Nanobody changes against a Planctomycetales coiled coil domain-containing protein

Target, the coiled coil domain-containing protein: MSDSNQPEQKKDMLAQLISSLKQERDEIALKIHLGKEDLKDEWEKLEARWNQLNDDYEPAKKAAAETADDVWQALKLVGDELKSGFQKIRKSL

Starting nanobody and first reference, numbered sequentially: QVQLVESGGGLVQAGGSLRLSCAASGFKYDIRFMAWYRQAPGKEREWVAAIIASTGTTKYADSVKGRFTISRDNAKNTVYLQMNSLKPEDTAVYYCYVDSGPSYWGQGTQVTVSA

Computed backbone of the complex, before any changes:
């Protein structure tokens, strides 16, 4: 319980998740461009959600000392959901 | 405004080399991937190579594997296509392609490979 509530660990895990999602977004975008047009609508929804996550993350990162712990947890939940969605798209490629 | 400026095309003998460049500017947001396409007379435009901006991973069409190398200078947002062991079948207009969400095409540069 107490170890899992450390804000520094959650920020580090989220930063790694964000980086991984950006790389995966670029890879999926290329693959859809090269031949998987039938996944384009599902992909556009996931990418829009990625863009929102990234837009929310940047201000929290810049003001990290002043960002509440529940904000980090909310961002992480969205990131985990996106990871699952990207994995589903990747399996269909 | 987004601009793609291609250069490096020309006439070369079979077996020779050329290096194409595409300088991309005016983007506000990160480029996701860059690519080269080509179109020979009377044929449809075909993909040649791509590079993923965030990872540097490259992909190639089978017809150019081992002969062409795509690379990128991240500081200048410039993508290159090193073309070695050129064949007359490589004769085409080569187009730069950039994806940053919206997609952008260059005007093309002619490559002619003589026997």
């Amino acid at each position: 319980m107490s170890d899992s509530n450390q804000p520094e660990q959650k920020k580090d895990m989220l930063a790694q998740l964000i980086s991984s999602l950006k790389q995966e977004r670029d890879e999926i975008a290329l693959k859809i461009h090269l031949g998987k047009e039938d996944l384009k609508d599902e992909w556009e929804k996931l990418e829009a959600r990625w863009n929102q996550l990234n837009d929310d993350y940047e201000p929290a990162k810049k003001a990290a000392a002043e960002t509440a712990d529940d904000v980090w947890q909310a961002l992480k939940l969205v990131g985990d959901e996106l990871k699952s969605g990207f994995q589903k798209i990747r399996k269909s490629l | 405004q987004v601009q793609l400026v291609e250069s490096g095309g020309g006439l070369v003998q079979a077996g020779g080399s050329l290096r194409l460049s595409c300088a991309a500017s005016g983007f506000k947001y990160d480029i996701r991937f860059m690519a080269w396409y080509r179109q020979a007379p009377g044929k449809e435009r075909e993909w040649v190579a791509a590079i993923i901006a965030s990872t540097g991973t490259t992909k190639y069409a089978d017809s150019v594997k081992g002969r062409f190398t795509i690379s990128r200078d991240n500081a200048k947002n410039t993508v290159y296509l090193q073309m070695n062991s050129l064949k007359p079948e490589d004769t085409a207009v080569y187009y730069c392609y950039v994806d940053s969400g919206p997609s952008y095409w260059g005007q093309g540069t002619q490559v002619t490979v003589s026997a």

All structures and binding outcomes here were predicted by computation, and none was measured.

1. Logged Arg32Tyr (CDR1) and Ala50Tyr (CDR2). Predicted affinity for the target worsened. Arg32 had formed a salt bridge with target Glu47, and Ala50 had rested against target Leu30. The mutant could not be placed reliably, so either the lost charge or crowding at position 50 may have been responsible.

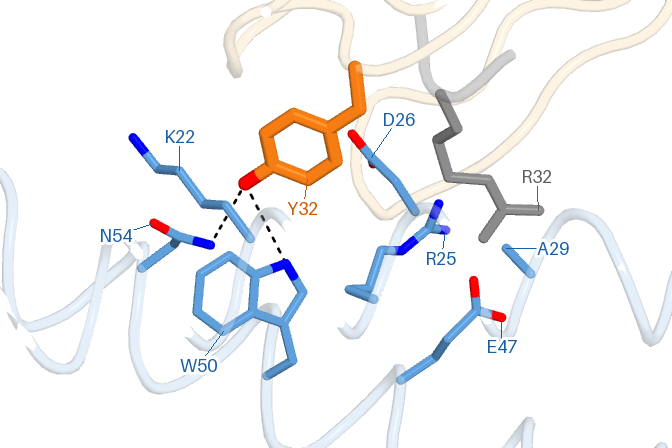
Arg32Tyr near target Arg25, Asp26, Ala29 and Glu47, with the old side chain gray, the new one orange and target residues blue. Here and below, any dashes link polar atoms that lie close in one sampled model; only those that persist from model to model count as bonds in the text.

2. Here Tyr29Arg (CDR1) and Ile52Thr (CDR2) raised predicted binding. Tyr29 had made no steady contact, whereas arginine lay against target Asn51 and formed a salt bridge with target Asp55. Thr52 touched target Asp26, Glu27 and Leu30 as isoleucine had, and its smaller, polar side chain may have suited those acidic neighbors. This mutant became the reference.

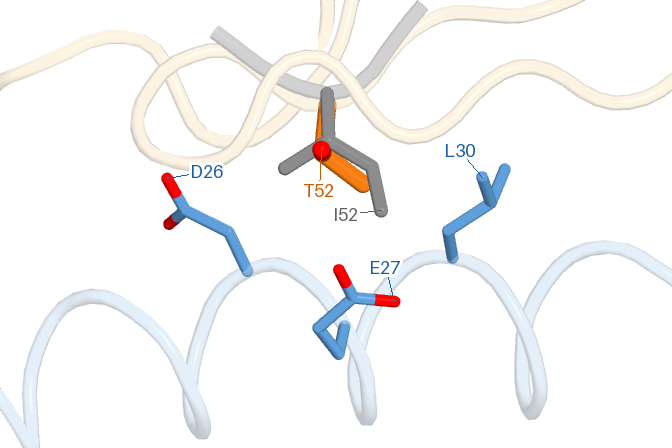
Ile52Thr beside target Asp26, Glu27 and Leu30.

3. The Thr52Ser, Ser54Phe mutant was predicted to bind far less tightly than the reference. Ser54, in CDR2, had hydrogen-bonded to target Asp26 through both side chain and backbone. No dependable pose emerged. Phenylalanine has no hydroxyl for that bond, and serine at 52 offers less packing surface, so both may have contributed.

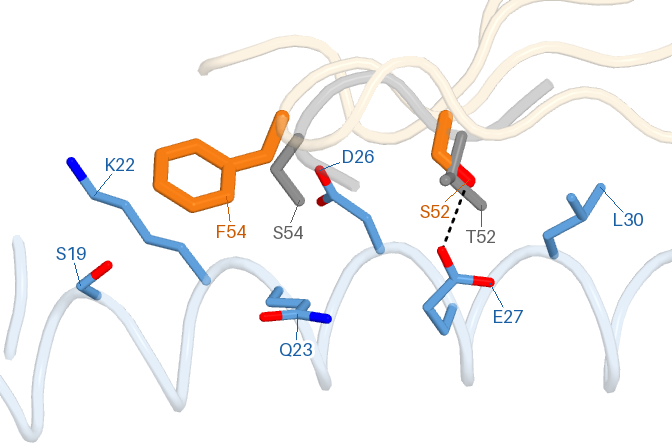
Ser54Phe and Thr52Ser near target Gln23, Asp26, Glu27 and Leu30.

4. For the Thr52Arg, Ser54Thr mutant, predicted binding strength shrank sharply. Its position on the target was uncertain. Although arginine could complement target Asp26 and Glu27, it may have been too long for the space Thr52 had occupied.

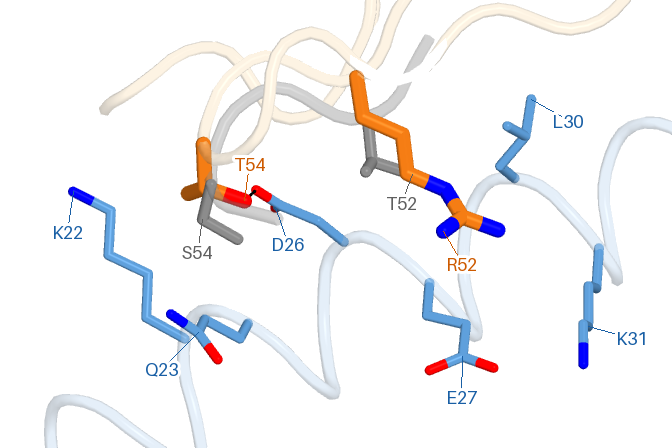
Ser54Thr and Thr52Arg near target Gln23, Asp26, Glu27 and Leu30.

5. Logged Arg32Tyr and Thr55Asn (CDR2). Predicted affinity improved. Tyr32 spread across target Arg25, Asp26, Ala29 and Glu47, replacing the salt bridge to Glu47 with a hydrogen bond. Binder Asp30 gained a salt bridge to target Arg25, perhaps helped by the removal of a nearby positive charge. Asn55 kept threonine's contacts with target Gln23 and Glu27. This became the reference, suggesting that Ala50Tyr had been the trouble in mutant 1.

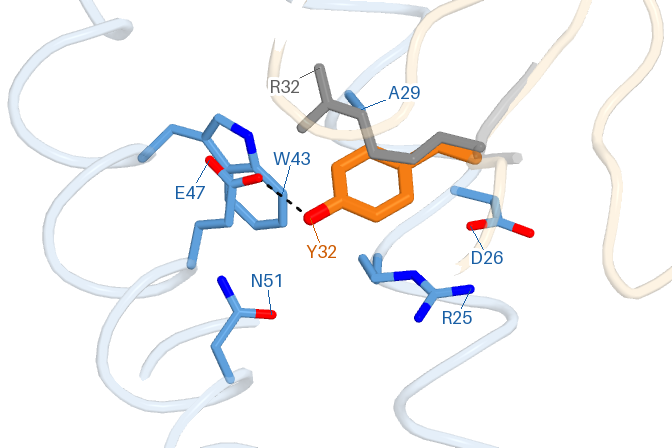
Arg32Tyr among target Arg25, Asp26, Ala29 and Glu47.

6. Here Phe33His (CDR1) and Thr57Leu (CDR2) greatly lowered predicted binding. Phe33 had covered target Ala29, Leu30 and His33, while Thr57 had only grazed target Glu27. With no reliable pose to inspect, the likelier explanation was that a smaller, polar ring suited this largely hydrophobic patch poorly.

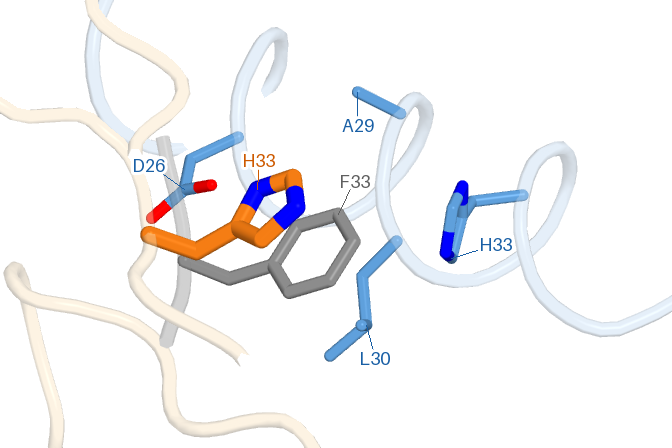
Phe33His facing target Ala29, Leu30 and His33.

7. The Ser54Asn, Tyr97Leu mutant was predicted to bind about as tightly as the reference, which was retained. Asn54 preserved the hydrogen bonds to target Asp26 but left target Gln23. In CDR3, Leu97 still leaned on target His33 without tyrosine's hydrogen bond, suggesting that this bond was dispensable.

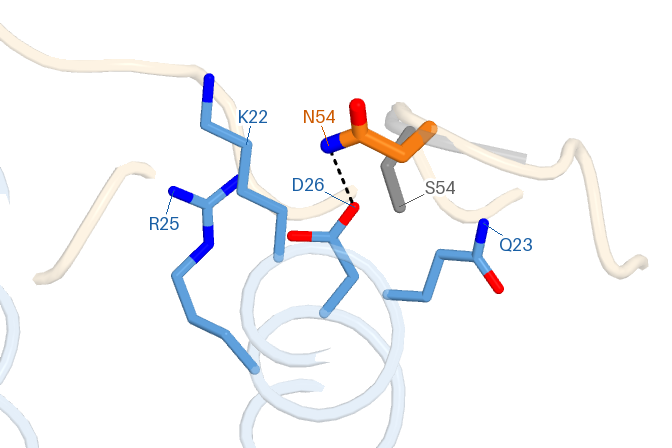
Ser54Asn beside target Gln23 and Asp26.

8. For the Arg29Asn, Thr52Asn mutant, predicted binding strength fell steeply. No trustworthy pose was found. Short, neutral asparagine could not reproduce Arg29's salt bridge to target Asp55, and at 52 it may have fitted against target Asp26 and Glu27 less well than threonine.

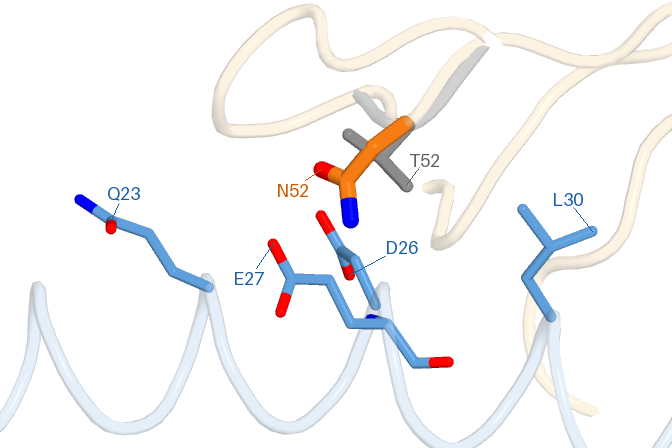
Thr52Asn laid onto the reference pose, near target Asp26, Glu27 and Leu30.

9. Logged Lys28Thr (CDR1) and Arg29Tyr. Predicted affinity worsened. Neither lysine nor threonine at 28 touched the target steadily. Tyr29 gave up arginine's contacts with target Asn51 and Asp55, which probably accounted for the decline.

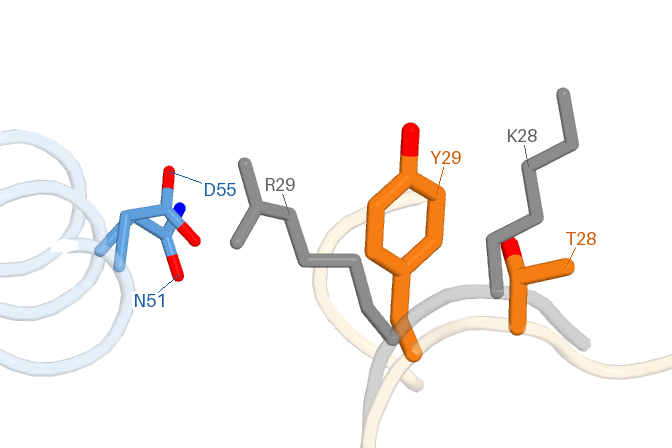
Arg29Tyr and Lys28Thr with target Asn51 and Asp55.

10. Here Tyr97Gln and Gly101Arg, both in CDR3, lowered predicted binding a great deal. Gln97 hydrogen-bonded to target His33 but no longer packed against it, and framework Tyr37 lost its packing there too. Arg101 reached target Glu47, which glycine had only brushed, but formed no salt bridge. Poorer cover of the histidine may have outweighed that gain.

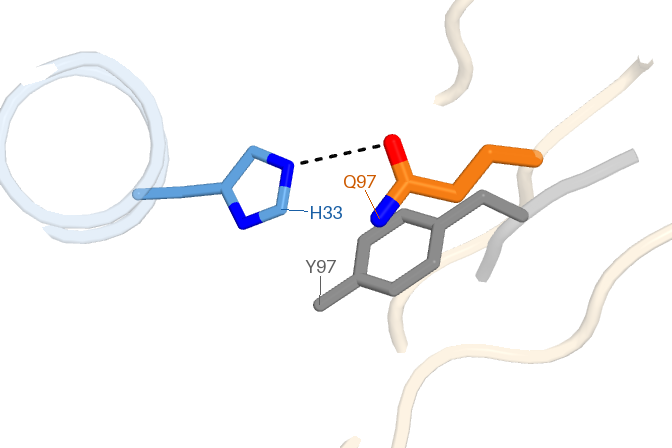
Tyr97Gln next to target His33.

11. The Tyr32Asn, Tyr97Arg mutant was predicted to bind much less tightly than the reference. Asn32 hydrogen-bonded to target Arg25 and Glu47 but lacked the ring's packing on Glu47. Arg97 kept tyrosine's contacts with target His33. Elsewhere, binder Asp30 lost its salt bridges to target Lys22 and Arg25, and binder Asp99 came close to the like-charged target Glu47. These knock-on effects plausibly added to the cost.

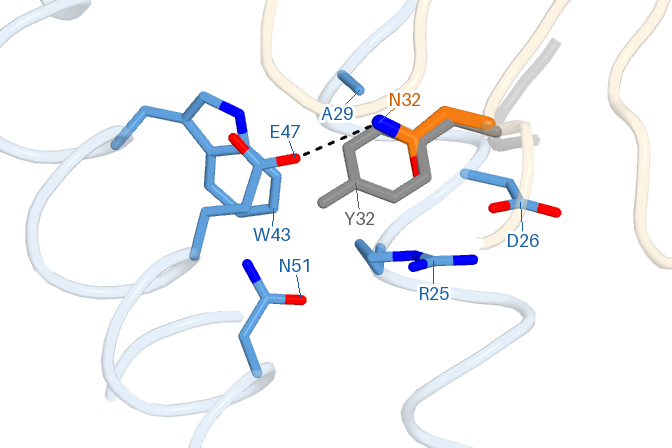
Tyr32Asn among target Arg25, Asp26, Ala29 and Glu47.

12. For the Thr57Ile, Asp99Asn mutant, predicted binding strength grew. Ile57 packed against target Glu27, which threonine had scarcely reached. Position 99, in CDR3, made no steady contact before or after, but removing its charge may have eased repulsion from an acidic surface. This mutant became the reference despite losing binder Tyr97's hydrogen bond to target His33.

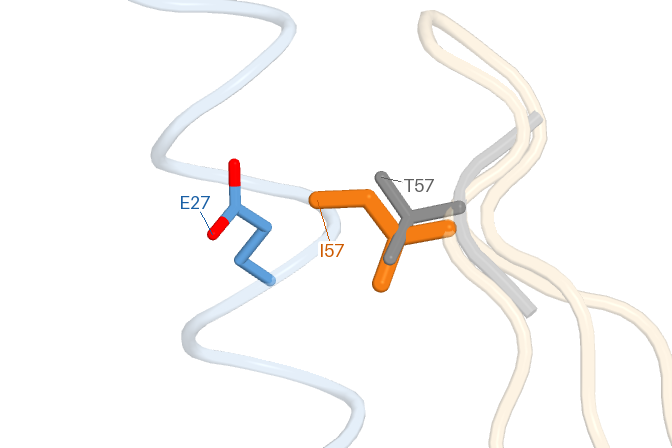
Thr57Ile against target Glu27.

13. Logged Arg29Tyr and Tyr32Asn. Predicted affinity worsened markedly. Tyr29 touched target Asn51 but lost arginine's hydrogen bond to it and the salt bridge to target Asp55. Asn32 again gave up packing on target Glu47, and binder Asp30 again parted from target Arg25, suggesting that the ring at 32 supported that neighboring salt bridge.

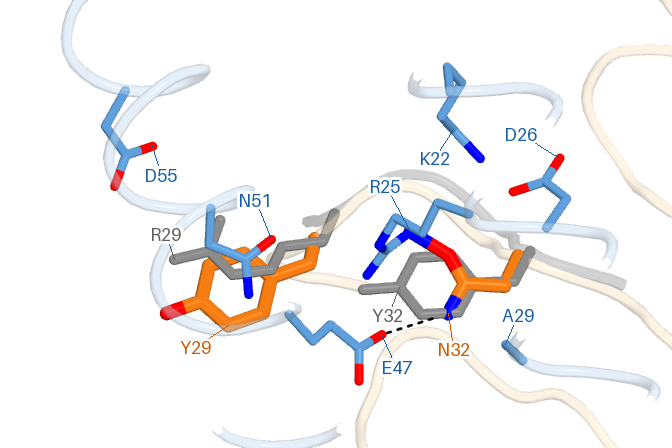
Tyr32Asn and Arg29Tyr near target Arg25, Glu47, Asn51 and Asp55.

14. Here Thr52Ile and Ser100Thr (CDR3) sharply lowered predicted binding. Ile52 touched the same target residues as threonine, and position 100 still only skimmed target Glu47. Binder Arg29, Asp30 and Asn55 lost some packing, hinting at a shifted fit, but the contacts did not explain so large a drop.

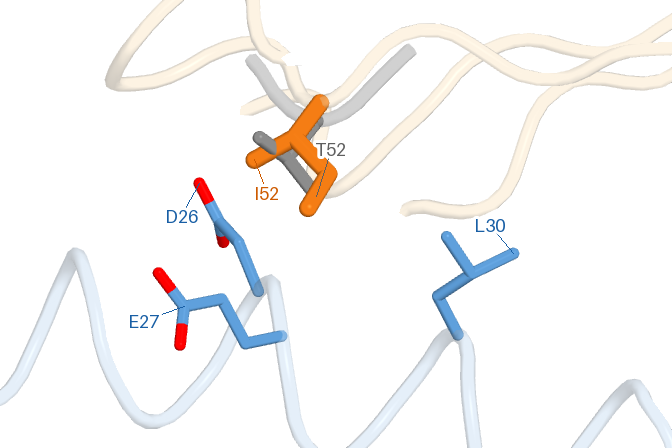
Thr52Ile beside target Asp26, Glu27 and Leu30.

15. The Arg29Tyr, Ser54Thr mutant was predicted to bind less tightly than the reference. Thr54 kept serine's hydrogen bonds to target Asp26 and added contact with target Lys22. Tyr29 made no steady contact, so the missing salt bridge to target Asp55 was the likelier cause. The fit of Thr54 also pointed toward Arg52 as the problem in mutant 4.

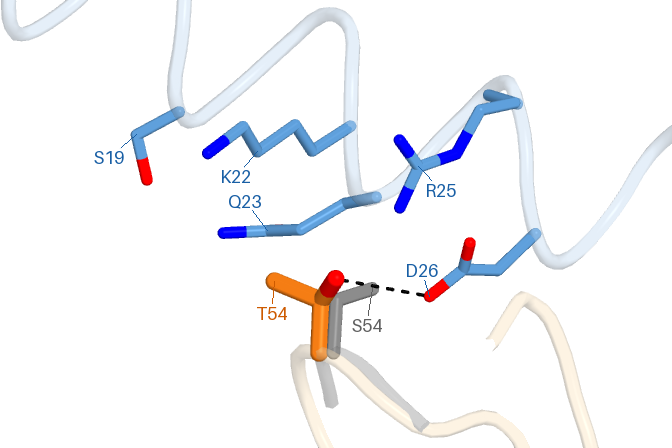
Ser54Thr near target Lys22, Gln23 and Asp26.

16. For the Arg29Pro, Ala53Asn mutant, predicted binding strength shrank. Proline lost arginine's hold on target Asn51 and Asp55 and may also have constrained the loop. In CDR2, Asn53 hardly touched target Asp26, like the alanine before it, and offered no evident compensation.

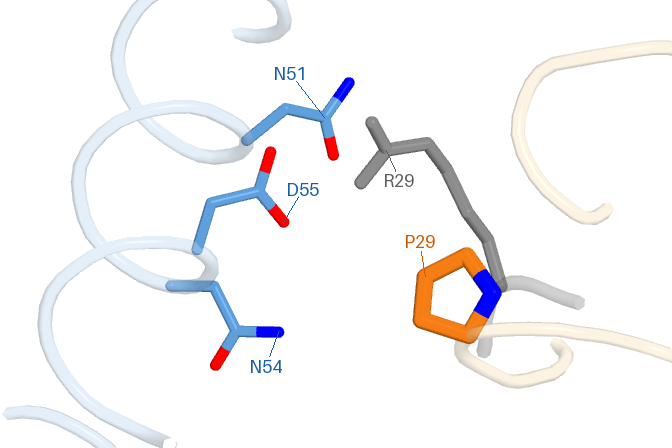
Arg29Pro with target Asn51, Asn54 and Asp55.

17. Logged Tyr32Trp and Ala53Ser. Predicted affinity was roughly maintained, and the reference stood. Trp32 kept tyrosine's packing and extended it to target Trp43, but lost the hydrogen bond to target Glu47, possibly an even trade. Ser53 remained at the fringe of target Asp26.

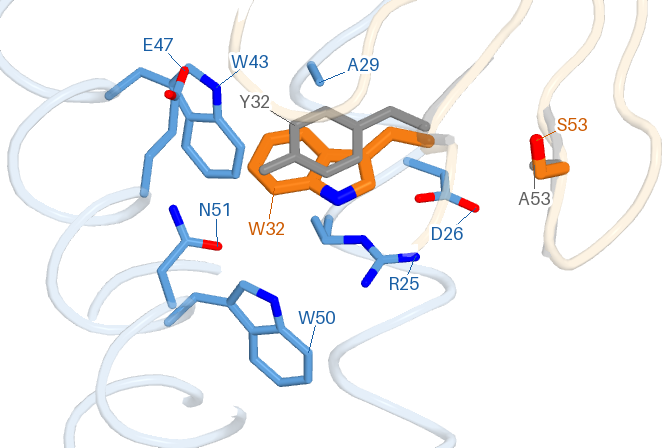
Tyr32Trp and Ala53Ser near target Arg25, Asp26, Trp43 and Glu47.

18. Here Arg29Lys and Gly101Trp lowered predicted binding. Lys29 kept the salt bridge to target Asp55 but lost contact with target Asn51. Trp101 added packing on target Glu47, Ala48 and Asn51. Arginine's broader head group may have mattered beyond its charge, or replacing a flexible glycine may have strained CDR3.

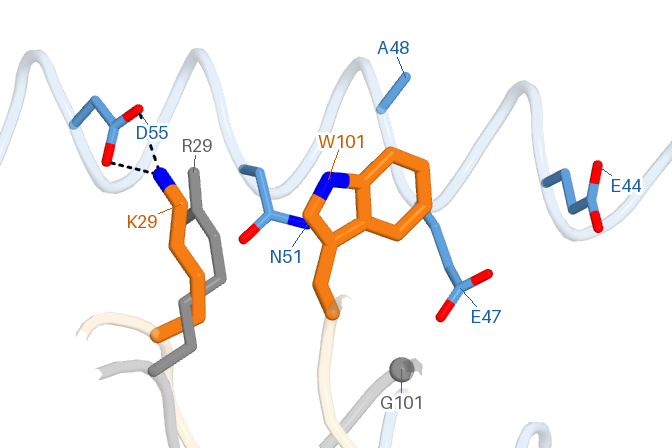
Gly101Trp and Arg29Lys near target Glu47, Ala48, Asn51 and Asp55.

19. The Ile31Glu, Phe33Tyr mutant was predicted to bind far less tightly than the reference. Tyr33 still covered target Ala29, Leu30 and His33, but binder Lys59 and Tyr97 lost their packing on that patch. Position 31, in CDR1, stayed barely in reach of target Arg25 and Asp26. The added hydroxyl may have disturbed the patch, or glutamate may have been repelled by target Asp26.

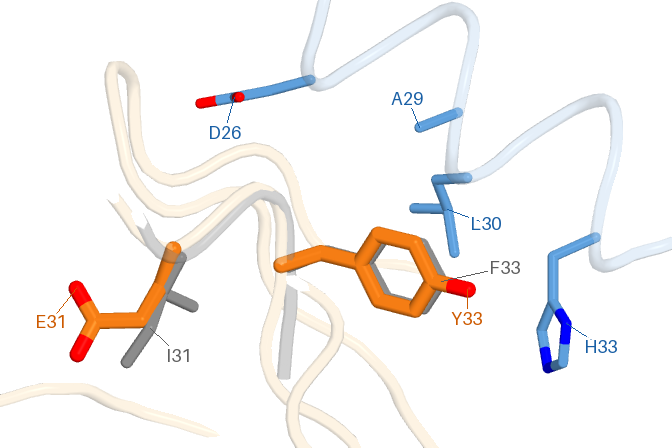
Phe33Tyr and Ile31Glu near target Asp26, Ala29, Leu30 and His33.

The best design was mutant 12, which carried Tyr29Arg, Arg32Tyr, Ile52Thr, Thr55Asn, Thr57Ile and Asp99Asn. It had a confidently modelled interface and was predicted to bind far better than the start.

Final sequence: QVQLVESGGGLVQAGGSLRLSCAASGFKRDIYFMAWYRQAPGKEREWVAAITASNGITKYADSVKGRFTISRDNAKNTVYLQMNSLKPEDTAVYYCYVNSGPSYWGQGTQVTVSA

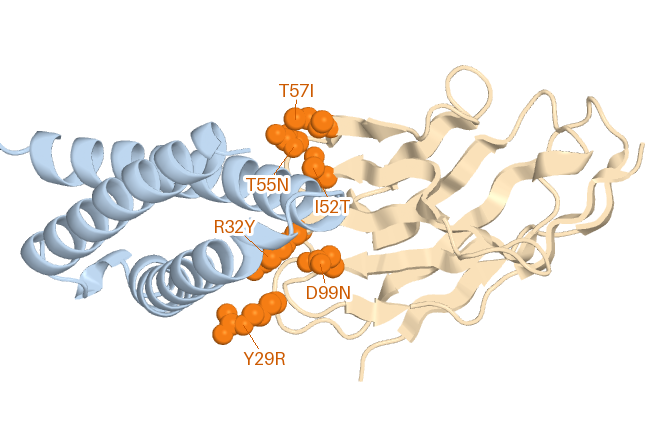
The final complex, with the target pale blue, the binder pale orange and side chains that differ from the start as orange spheres.

Because changes came in pairs, preferences at single positions remain inferences. On this helical surface, the predictions favored charge-matched CDR1 residues: binder Arg29 for target Asn51 and Asp55, and binder Asp30 for target Lys22 and Arg25. They favored an aromatic ring at binder position 32, tyrosine or tryptophan, across target Arg25, Ala29 and Glu47.

Around target Leu30, His33 and Leu34, the favored binders kept Phe33, Tyr37, Trp47 and a small Ala50, with tyrosine or leucine at 97. Along target Gln23, Asp26 and Glu27, they had threonine at 52, a small hydrogen-bonding residue at 54, asparagine at 55 and isoleucine at 57. A neutral residue at 99 accompanied the last gain.

The predictions argued against replacing binder Arg29 or Thr52, putting a more polar ring at 33, asparagine at 32, or glutamine or arginine at 97, and adding bulk at 50, 54 or 101.